Engineer: The target is a transcriptional regulator from Stenotrophomonas: MPSQLAQPSTRQRFGNRLQVARKAMGLTQQQLGTRIGLEIDVAATRINRYERGVHDPDSETAQRLAKELGLPLAYLYSDNDILAEAILTFAKLPLESQEEALSLLKSLVNRQPGDKSPE

The starting design is an antibody Fv, numbered sequentially along each chain: VH: EVQLVESGGGLVQPGGSLRLSCAASGFSSDFSQSHWVRQAPGKGLEWVAYIAFFSGSSSYADSVKGRFTISADTSKNTAYLQMNSLRAEDTAVYYCARNIGKEDDDDDGTSTNYLEYWGQGTLVTVSS VL: DIQMTQSPSSLSASVGDRVTITCRASQSILSYLAWYQQKPGKAPKLLIYSASSLQSGVPSRFSGSRSGTDFTLTISSLQPEDFATYYCQQNWGKQRTFGQGTKVEIK

The two are predicted to dock like this:
């Protein structure tokens, strides 16, 4: 639900999530940039531009960022915060728990409006 | 305030296993890393592992890789170190330590990876 | 991995002396280095972060500096409570390696 102010763009949302994850890892922009293969003298500037929403990383760079931060790529691109949190939480689960969680979600999607109760 | 309490140390035979716990209070779990640092009797500090609570991402020293597993339970603000295939050289005091990530800081030239908070340590002895 | 070579391994000094401890990194780590103090039977305590930034509550007689891959911890006027072992630690890499330590003994 948008506020009376403009919602962040796709670039801004990606950048905000990148920054939160980087800070949670205790990394500077320089450290993150060099770990994904950027040269030391441009690393901080390039990461800063991604975080501020000035530029999009290409898909290969976005993949390297996600891998370095230990995150699903989909987390960084999620359009809303509830979905982003669901993606991150789901990715932390072992396979059996992921299957159980997915089954539960499917049952919620299949629930009909009205007075029917699940069995 | 901020407290870190280790537990789980003890005497174990070579080849055995132990699980250490580090319970924390006064931290924001979303923006912290938990580290284990050990010190053999009469020796210096050796970094062992860390885990980032936000992502579950971890890293290990070469000396323990494949034998030790670090994990976290964010609901309990607790980190664990599972130590398998223990050797005499793993005998040490094991400290847990935390850094605190800063959410509102624009200083991109300064690392927040320093270990500001330390527990009291727990002794692990590996001998016959 | 990044090796930290710390020297000297030990030293003896008198109260009031200027004490200097060095660490050398095996590769560039920029200013991503911390200094810790450890007293016998106690956990380490952070003194200096980012090579030269003084941690809150640490006396101003402690200072840190960097020249390339060489890092220096200086105690400008040694006090009796400064008897301890000092460690550097690099924060640049994924592994957070410590130096071997320097034991400072008061004469």
């Amino acid at each position: 639900m948008p506020s009376q102010l403009a919602q962040p763009s796709t670039r801004q949302r990606f950048g905000n999530r990148l920054q939160v994850a980087r800070k949670a890892m205790g990394l500077t922009q320089q450290q993150l940039g060099t770990r994904i293969g950027l040269e030391i003298d441009v690393a901080a500037t390039r990461i800063n531009r991604y975080e501020r929403g000035v530029h999009d990383p290409d898909s290969e760079t976005a993949q390297r960022l996600a891998k370095e931060l230990g995150l699903p790529l989909a987390y960084l691109y999620s359009d809303n915060d509830i979905l982003a949190e669901a993606i991150l939480t789901f990715a932390k689960l072992p396979l059996e728990s992921q299957e159980e969680a997915l089954s539960l979600l499917k049952s919620l999607v299949n629930r009909q409006p009205g007075d029917k109760s699940p069995e | 305030e901020v407290q870190l309490v280790e537990s789980g140390g003890g005497l174990v035979q070579p080849g055995g296993s132990l699980r250490l716990s580090c319970a924390a209070s006064g931290f924001s779990s979303d923006f912290s890393q938990s580290h284990w640092v050990r010190q053999a009797p009469g020796k210096g500090l050796e970094w062992v592992a860390y885990i980032a609570f936000f992502s579950g991402s971890s890293s290990y020293a070469d000396s323990v890789k494949g034998r030790f597993t670090i994990s976290a339970d964010t609901s309990k603000n607790t980190a664990y170190l599972q130590m398998n295939s223990l050797r005499a050289e793993d005998t040490a005091v094991y400290y847990c330590a935390r850094n605190i990530g800063k959410e509102d800081d624009d200083d991109d030239g300064t690392s927040t990876n320093y270990l500001e908070y330390w527990g009291q340590g727990t002794l692990v002895t590996v001998s016959s | 991995d990044i090796q930290m070579t710390q020297s000297p391994s030990s030293l003896s000094a008198s109260v009031g002396d200027r004490v200097t401890i060095t660490c050398r990194a095996s590769q560039s780590i920029l200013s991503y280095l911390a200094w810790y103090q450890q007293k016998p039977g106690k956990a380490p305590k952070l003194l200096i972060y980012s090579a030269s930034s003084l941690q809150s509550g640490v006396p101003s007689r402690f200072s840190g500096s960097r020249s390339g891959t060489d890092f220096t911890l200086t105690i400008s006027s040694l006090q009796p409570e400064d008897f301890a072992t000092y460690y550097c630690q690099q924060n640049w890499g994924k592994q957070r390696t410590f130096g071997q330590g320097t034991k400072v003994e008061i004469k």

How does it sit?

Analyst: VH Phe54 nestles among target Val20, Ala21, Ala24, Leu71, Tyr75 and Leu88, while CDR-H3 hydrogen-bonds to target Lys23 and Gly26. VL Tyr32 and Trp92 cover the target between Thr28 and Ile40. Every structure and outcome here comes from computation, not measurement.

Engineer: The first step combines VH Ser55Thr, VH Ser57Asn and VL Tyr32Trp. Is complex formation favoured or disfavoured?

Analyst: Ser55 hydrogen-bonds to the target's Leu69 backbone, Ser57 touches its Met25, and Tyr32 bonds to its Thr28 and Gln30. Formation is predicted to be strongly disfavoured, with no reliable pose. The larger side chains may crowd the interface, but none can be singled out.

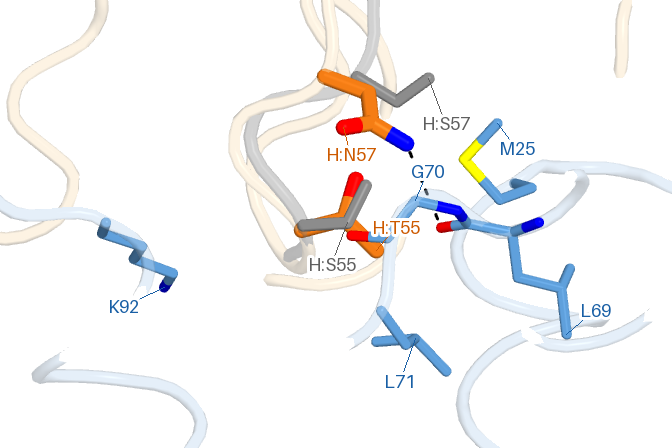
VH Ser55Thr and Ser57Asn near target Met25 and Leu69, with old side chains gray, new ones orange and target residues blue. Dashes in these pictures mark polar contacts in a single prediction; the description keeps to bonds found in a majority of the models.

Engineer: Does VH Phe54Asp with Glu103Met and Asp106Ser make a stronger binder than the reference, our best design so far?

Analyst: Phe54 occupies that nonpolar patch; the other two graze target Lys23. Predicted binding is far weaker, and the placement uncertain. Burying a carboxylate among nonpolar side chains is a plausible cause.

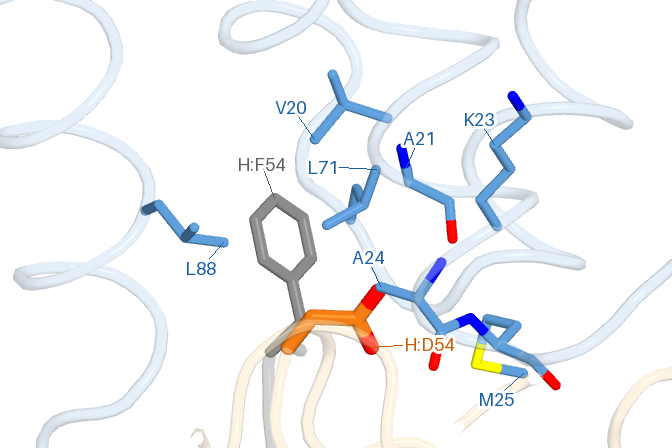
VH Phe54Asp, laid onto the earlier design's pose, near target Val20, Ala24 and Leu88.

Engineer: How does binding shift, if at all, with VH Asp106Thr alone, given its faint contact with target Lys23?

Analyst: Predicted binding barely moves. Threonine makes no lasting contact, so this charge seems dispensable.

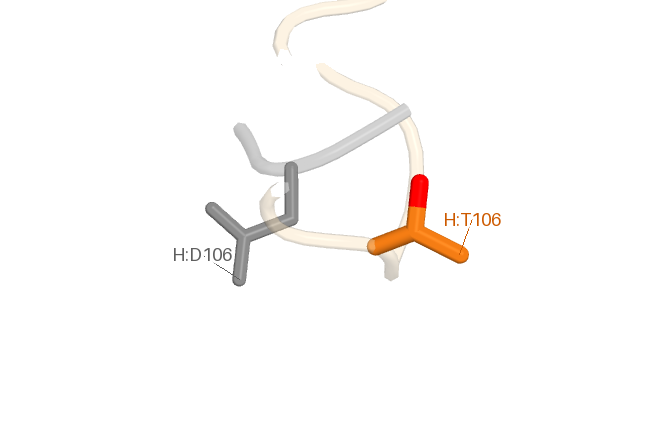
VH Asp106Thr, with no target residue close enough to draw.

Engineer: VH Phe53 only brushes target Lys92. Does Phe53Asn favour the complex?

Analyst: It is heavily disfavoured in the prediction, although Asn53's backbone hydrogen-bonds to Lys92. The contacts don't explain this; perhaps the ring supports CDR-H2's shape.

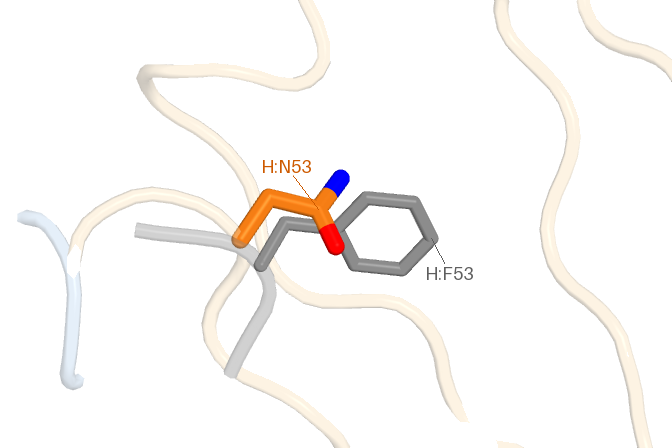
VH Phe53Asn, with no target residue near enough to show.

Engineer: Is the variant with VH Gln33Phe and VL Lys94Phe stronger?

Analyst: Gln33 hydrogen-bonds to the target's Met25 backbone, and Lys94 forms a salt bridge with its Glu68. The variant is predicted to be much weaker. Phe33 lies against target Ala24 through Gly26, and Phe94 against Arg35 and Glu68, but packing apparently cannot repay the lost polar bonds.

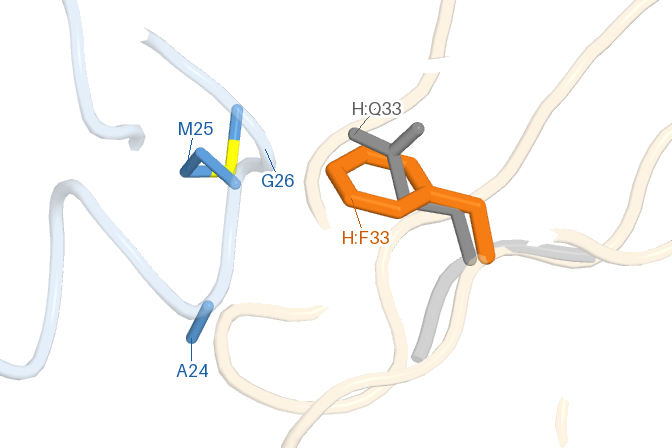
VH Gln33Phe beside target Ala24, Met25 and Gly26.

Engineer: VH Ser57 rests on target Met25. Which way does Ser57Ala move binding?

Analyst: Upward, by prediction, so it becomes the reference. Alanine keeps the contact, and a methyl probably suits methionine better than a hydroxyl that is costly to strip of water.

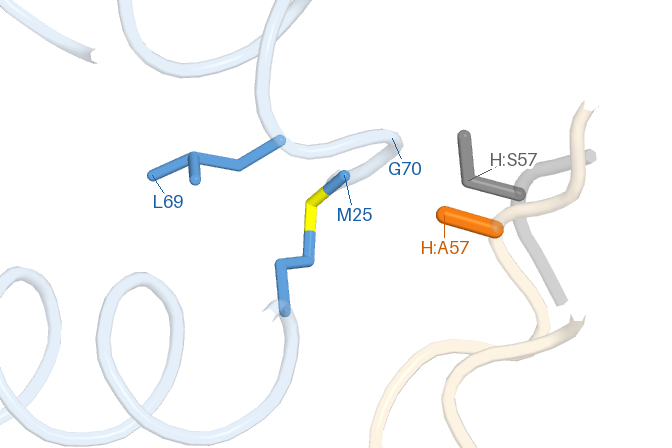
VH Ser57Ala near target Met25, Leu69 and Gly70.

Engineer: Do VH Phe31Tyr, VH Gly109Ser and VL Leu30Tyr together help or hinder complex formation?

Analyst: In the reference, Phe31 touches target Val20, Gly109 skims Thr28, and Leu30 meets Gln30 and Ile40. They are predicted to help, and all three carry forward. Tyr31 spans Val20 and Ala24, Ser109 still skims Thr28, and Tyr30 leans on Ile40. VH Asp108 also gains salt bridges to target Arg22 and Lys23, so some benefit may be indirect.

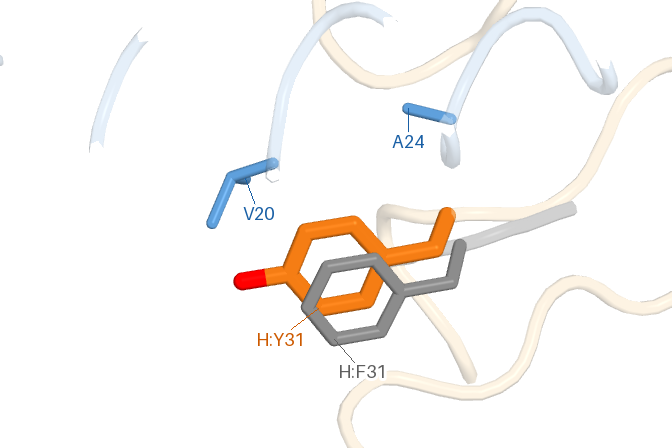
VH Phe31Tyr beside target Val20 and Ala24.

Engineer: Do VH Ser55Thr, VH Asp108Ser and VL Tyr30Ser strengthen binding?

Analyst: They replace the hydrogen bond to target Leu69, those salt bridges and the Ile40 contact. Modelled binding is weaker. Thr55 touches target Leu71, Ser108 hardly reaches Gln29, and Ser30 hydrogen-bonds to Gln30. Lost charge pairing and packing could both contribute.

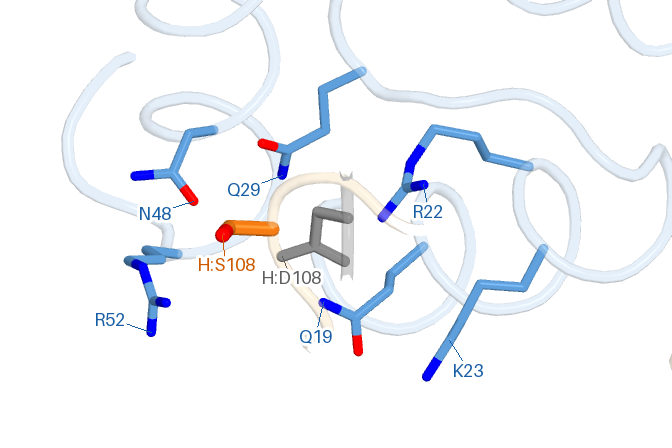
VH Asp108Ser near target Arg22, Lys23 and Gln29.

Engineer: How does binding shift with VH Asp30Arg, VH Ser55Thr and VL Lys94Ile?

Analyst: Asp30 has no stable contact, Ser55 bonds to target Leu69, and Lys94 pairs with Glu68. No real shift is predicted, so the reference stays. Arg30 reaches target Val20, Thr55 meets Leu71, and Ile94 grazes Arg35. Neither old bond appears essential, though gains could mask losses.

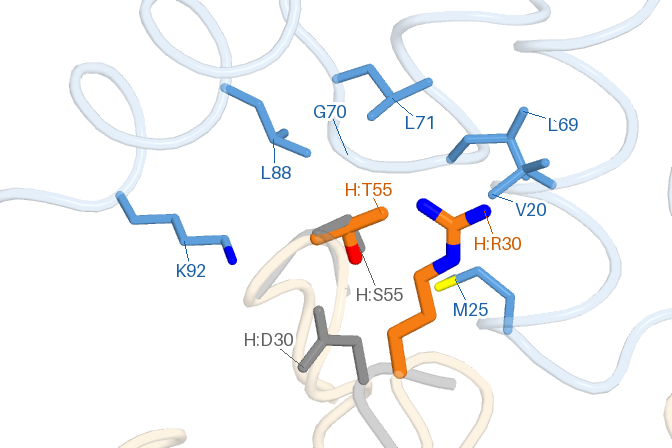
VH Ser55Thr and Asp30Arg near target Val20, Leu69 and Leu71.

Engineer: Is the complex favoured by VH Gln33Arg, Phe54Leu and Thr110His?

Analyst: Gln33 now bonds to the target's Ala24 backbone, Phe54 fills its patch, and Thr110 brushes target Thr28. The prediction sharply disfavours it. Arg33 bonds to the target's Lys23 backbone and His110 has no firm contact. Leu54 keeps Val20, Ala21 and Ala24 but misses Tyr75 and Leu88, suggesting that reach matters alongside hydrophobicity, though arginine's bulk may also hurt.

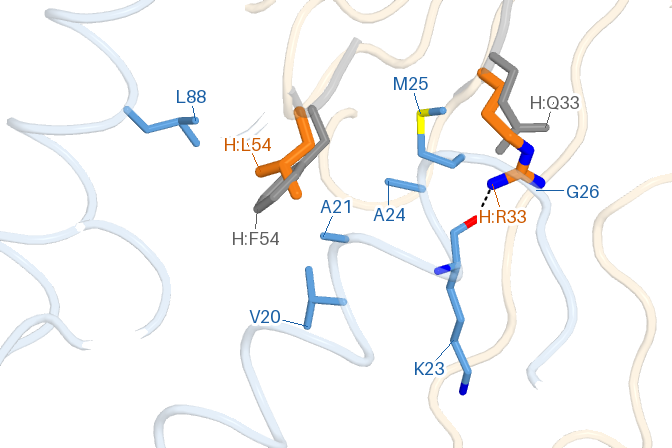
VH Phe54Leu and Gln33Arg near target Val20, Ala24, Met25 and Leu88.

Engineer: Is a variant with VH Tyr31Ser, VH Tyr50Pro and VL Gly93Pro stronger?

Analyst: Tyr31 covers target Val20 and Ala24, Tyr50 grazes Met25, and Gly93's backbone bonds to Arg35. It is expected to be weaker. Ser31 scarcely touches Ala24 and Pro50 loses contact. Pro93 keeps the bond and adds target Thr34, but VL Trp92 loses its backbone bonds to Gln31 and Arg35. The prolines may distort their surroundings.

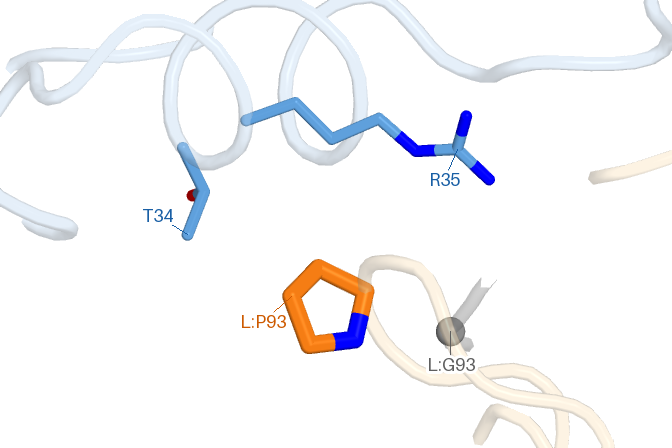
VL Gly93Pro beside target Thr34 and Arg35.

Engineer: VL Tyr30 lies against target Ile40. How does Tyr30Asp alone shift binding?

Analyst: Downward, in the prediction. Like serine earlier, aspartate trades Ile40 for a hydrogen bond to target Gln30. Nonpolar cover seems worth more here than an exposed hydrogen bond.

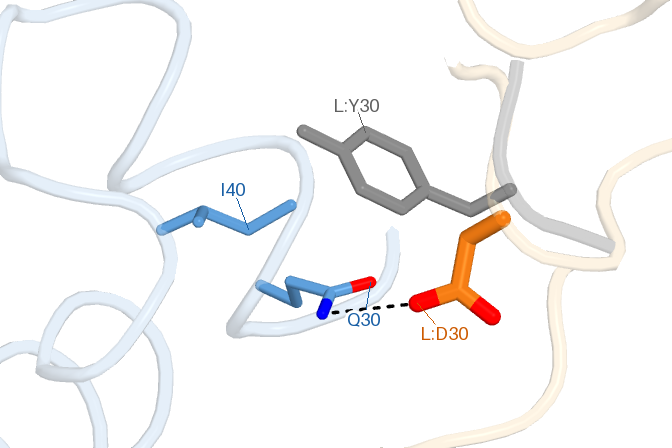
VL Tyr30Asp near target Gln30 and Ile40.

Engineer: What about VH Phe54Ser, in the nonpolar patch, with VL Gly93Ser, at target Arg35? Favoured or disfavoured?

Analyst: Strongly disfavoured, as modelled. Ser93 preserves the backbone bond, whereas Ser54 only skims target Ala24, Leu88 and Lys92, and VH Asp108 loses its bridge to Arg22. The vacated patch is the likelier cause.

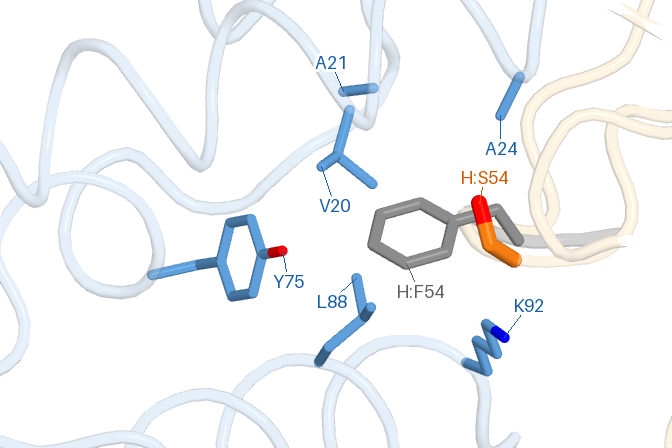
VH Phe54Ser near target Val20, Ala24, Tyr75 and Leu88.

Engineer: Do VH Glu103Leu and VL Arg96Phe give a stronger binder?

Analyst: Glu103 has no consistent contact in the reference, and Arg96 sits near target Arg35, a like charge. The pair is predicted to bind more strongly and becomes the reference. Leu103 settles on target Val20, while Phe96 makes no steady contact. Added packing, relieved repulsion or both could account for it.

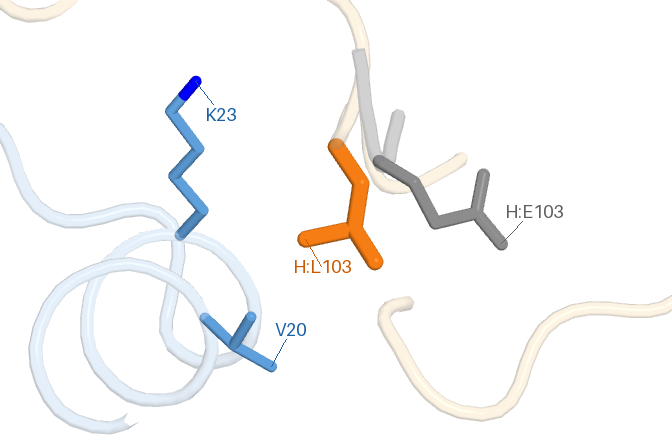
VH Glu103Leu near target Val20 and Lys23.

Engineer: VL Asn91 hydrogen-bonds to target Gln31 through its backbone. Does Asn91Thr shift binding?

Analyst: Not appreciably, by prediction. Threonine makes the same backbone bond, which probably explains the tolerance.

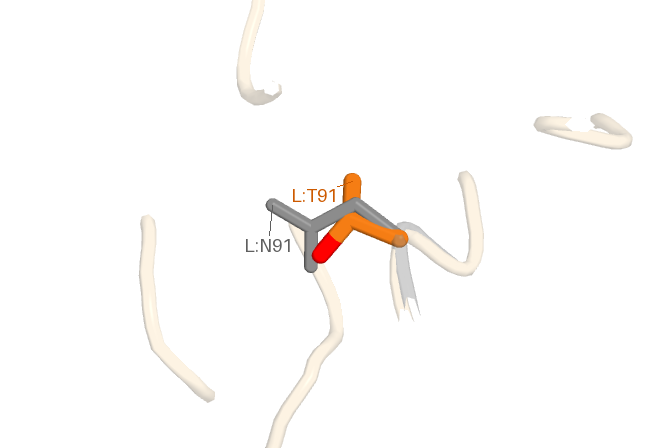
VL Asn91Thr, with no target residue within drawing range.

Engineer: VH Ala52 touches target Met25, and Phe53 brushes Lys92. Do Ala52Val and Phe53Tyr favour the complex?

Analyst: Predicted formation is essentially unaffected, so neither is kept. Val52 adds target Ala24 and Tyr53's backbone bonds to Lys92, but VH Gln33 and Tyr50 lose bonds to the target backbone, perhaps cancelling any gain. Unlike asparagine, tyrosine preserves a ring at 53.

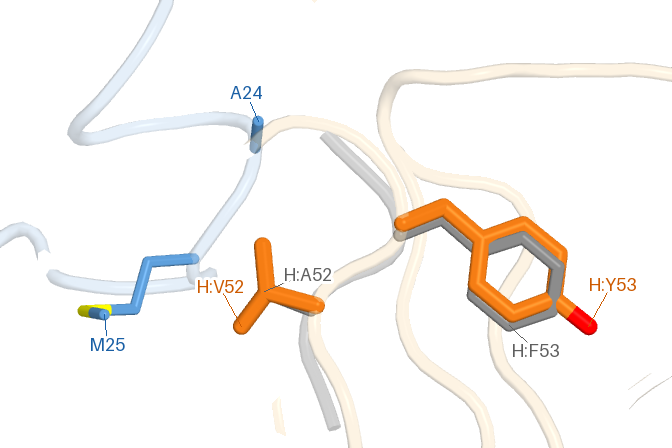
VH Ala52Val and Phe53Tyr near target Ala24 and Met25.

Engineer: VH Tyr31 covers target Val20 and Ala24. Is Tyr31Asn stronger?

Analyst: It is predicted to be about equivalent, and the reference stands. Asn31 only brushes target Val20, Lys23 and Ala24, so the ring seems optional, at least with VH Leu103 also on Val20.

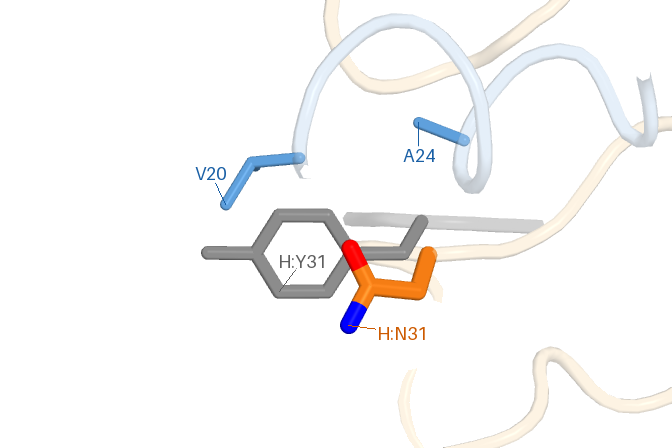
VH Tyr31Asn beside target Val20 and Ala24.

Engineer: Which design is best overall?

Analyst: The one carrying VH Phe31Tyr, Ser57Ala, Glu103Leu and Gly109Ser with VL Leu30Tyr and Arg96Phe. It has a confidently modelled interface and far better predicted binding than the start: VH: EVQLVESGGGLVQPGGSLRLSCAASGFSSDYSQSHWVRQAPGKGLEWVAYIAFFSGASSYADSVKGRFTISADTSKNTAYLQMNSLRAEDTAVYYCARNIGKLDDDDDSTSTNYLEYWGQGTLVTVSS VL: DIQMTQSPSSLSASVGDRVTITCRASQSIYSYLAWYQQKPGKAPKLLIYSASSLQSGVPSRFSGSRSGTDFTLTISSLQPEDFATYYCQQNWGKQFTFGQGTKVEIK

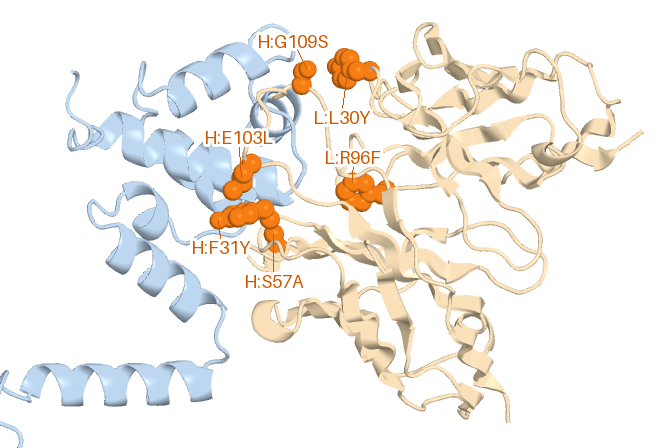
The final complex, with the target pale blue, the binder pale orange and side chains that differ from the start as orange spheres.

Engineer: What does this target want from a binder?

Analyst: The predictions favour an aromatic ring at VH 54, reaching from target Val20 to Tyr75 and Leu88. Every variant lacking it fares far worse, though each carries other replacements. They also favour a ring at VH 53, alanine at VH 57 against target Met25, and a large nonpolar surface at VL 30 over target Ile40. Leucine at VH 103 and phenylalanine at VL 96 help as a pair.

Around that packing, the best design keeps VH Gln33 bonded to the target backbone, VH Asp108 paired with target Arg22 and Lys23, and VL Tyr32 and Trp92 on target Gln31 and its neighbours, though no step isolates their worth. VH 31, VH 106 and VL 91 allow some freedom. The predictions argue against small polar residues at VH 53, VH 54 and VL 30 and, less certainly, against extra bulk at VH 33, prolines at VH 50 and VL 93, and a positive charge at VL 96 facing target Arg35.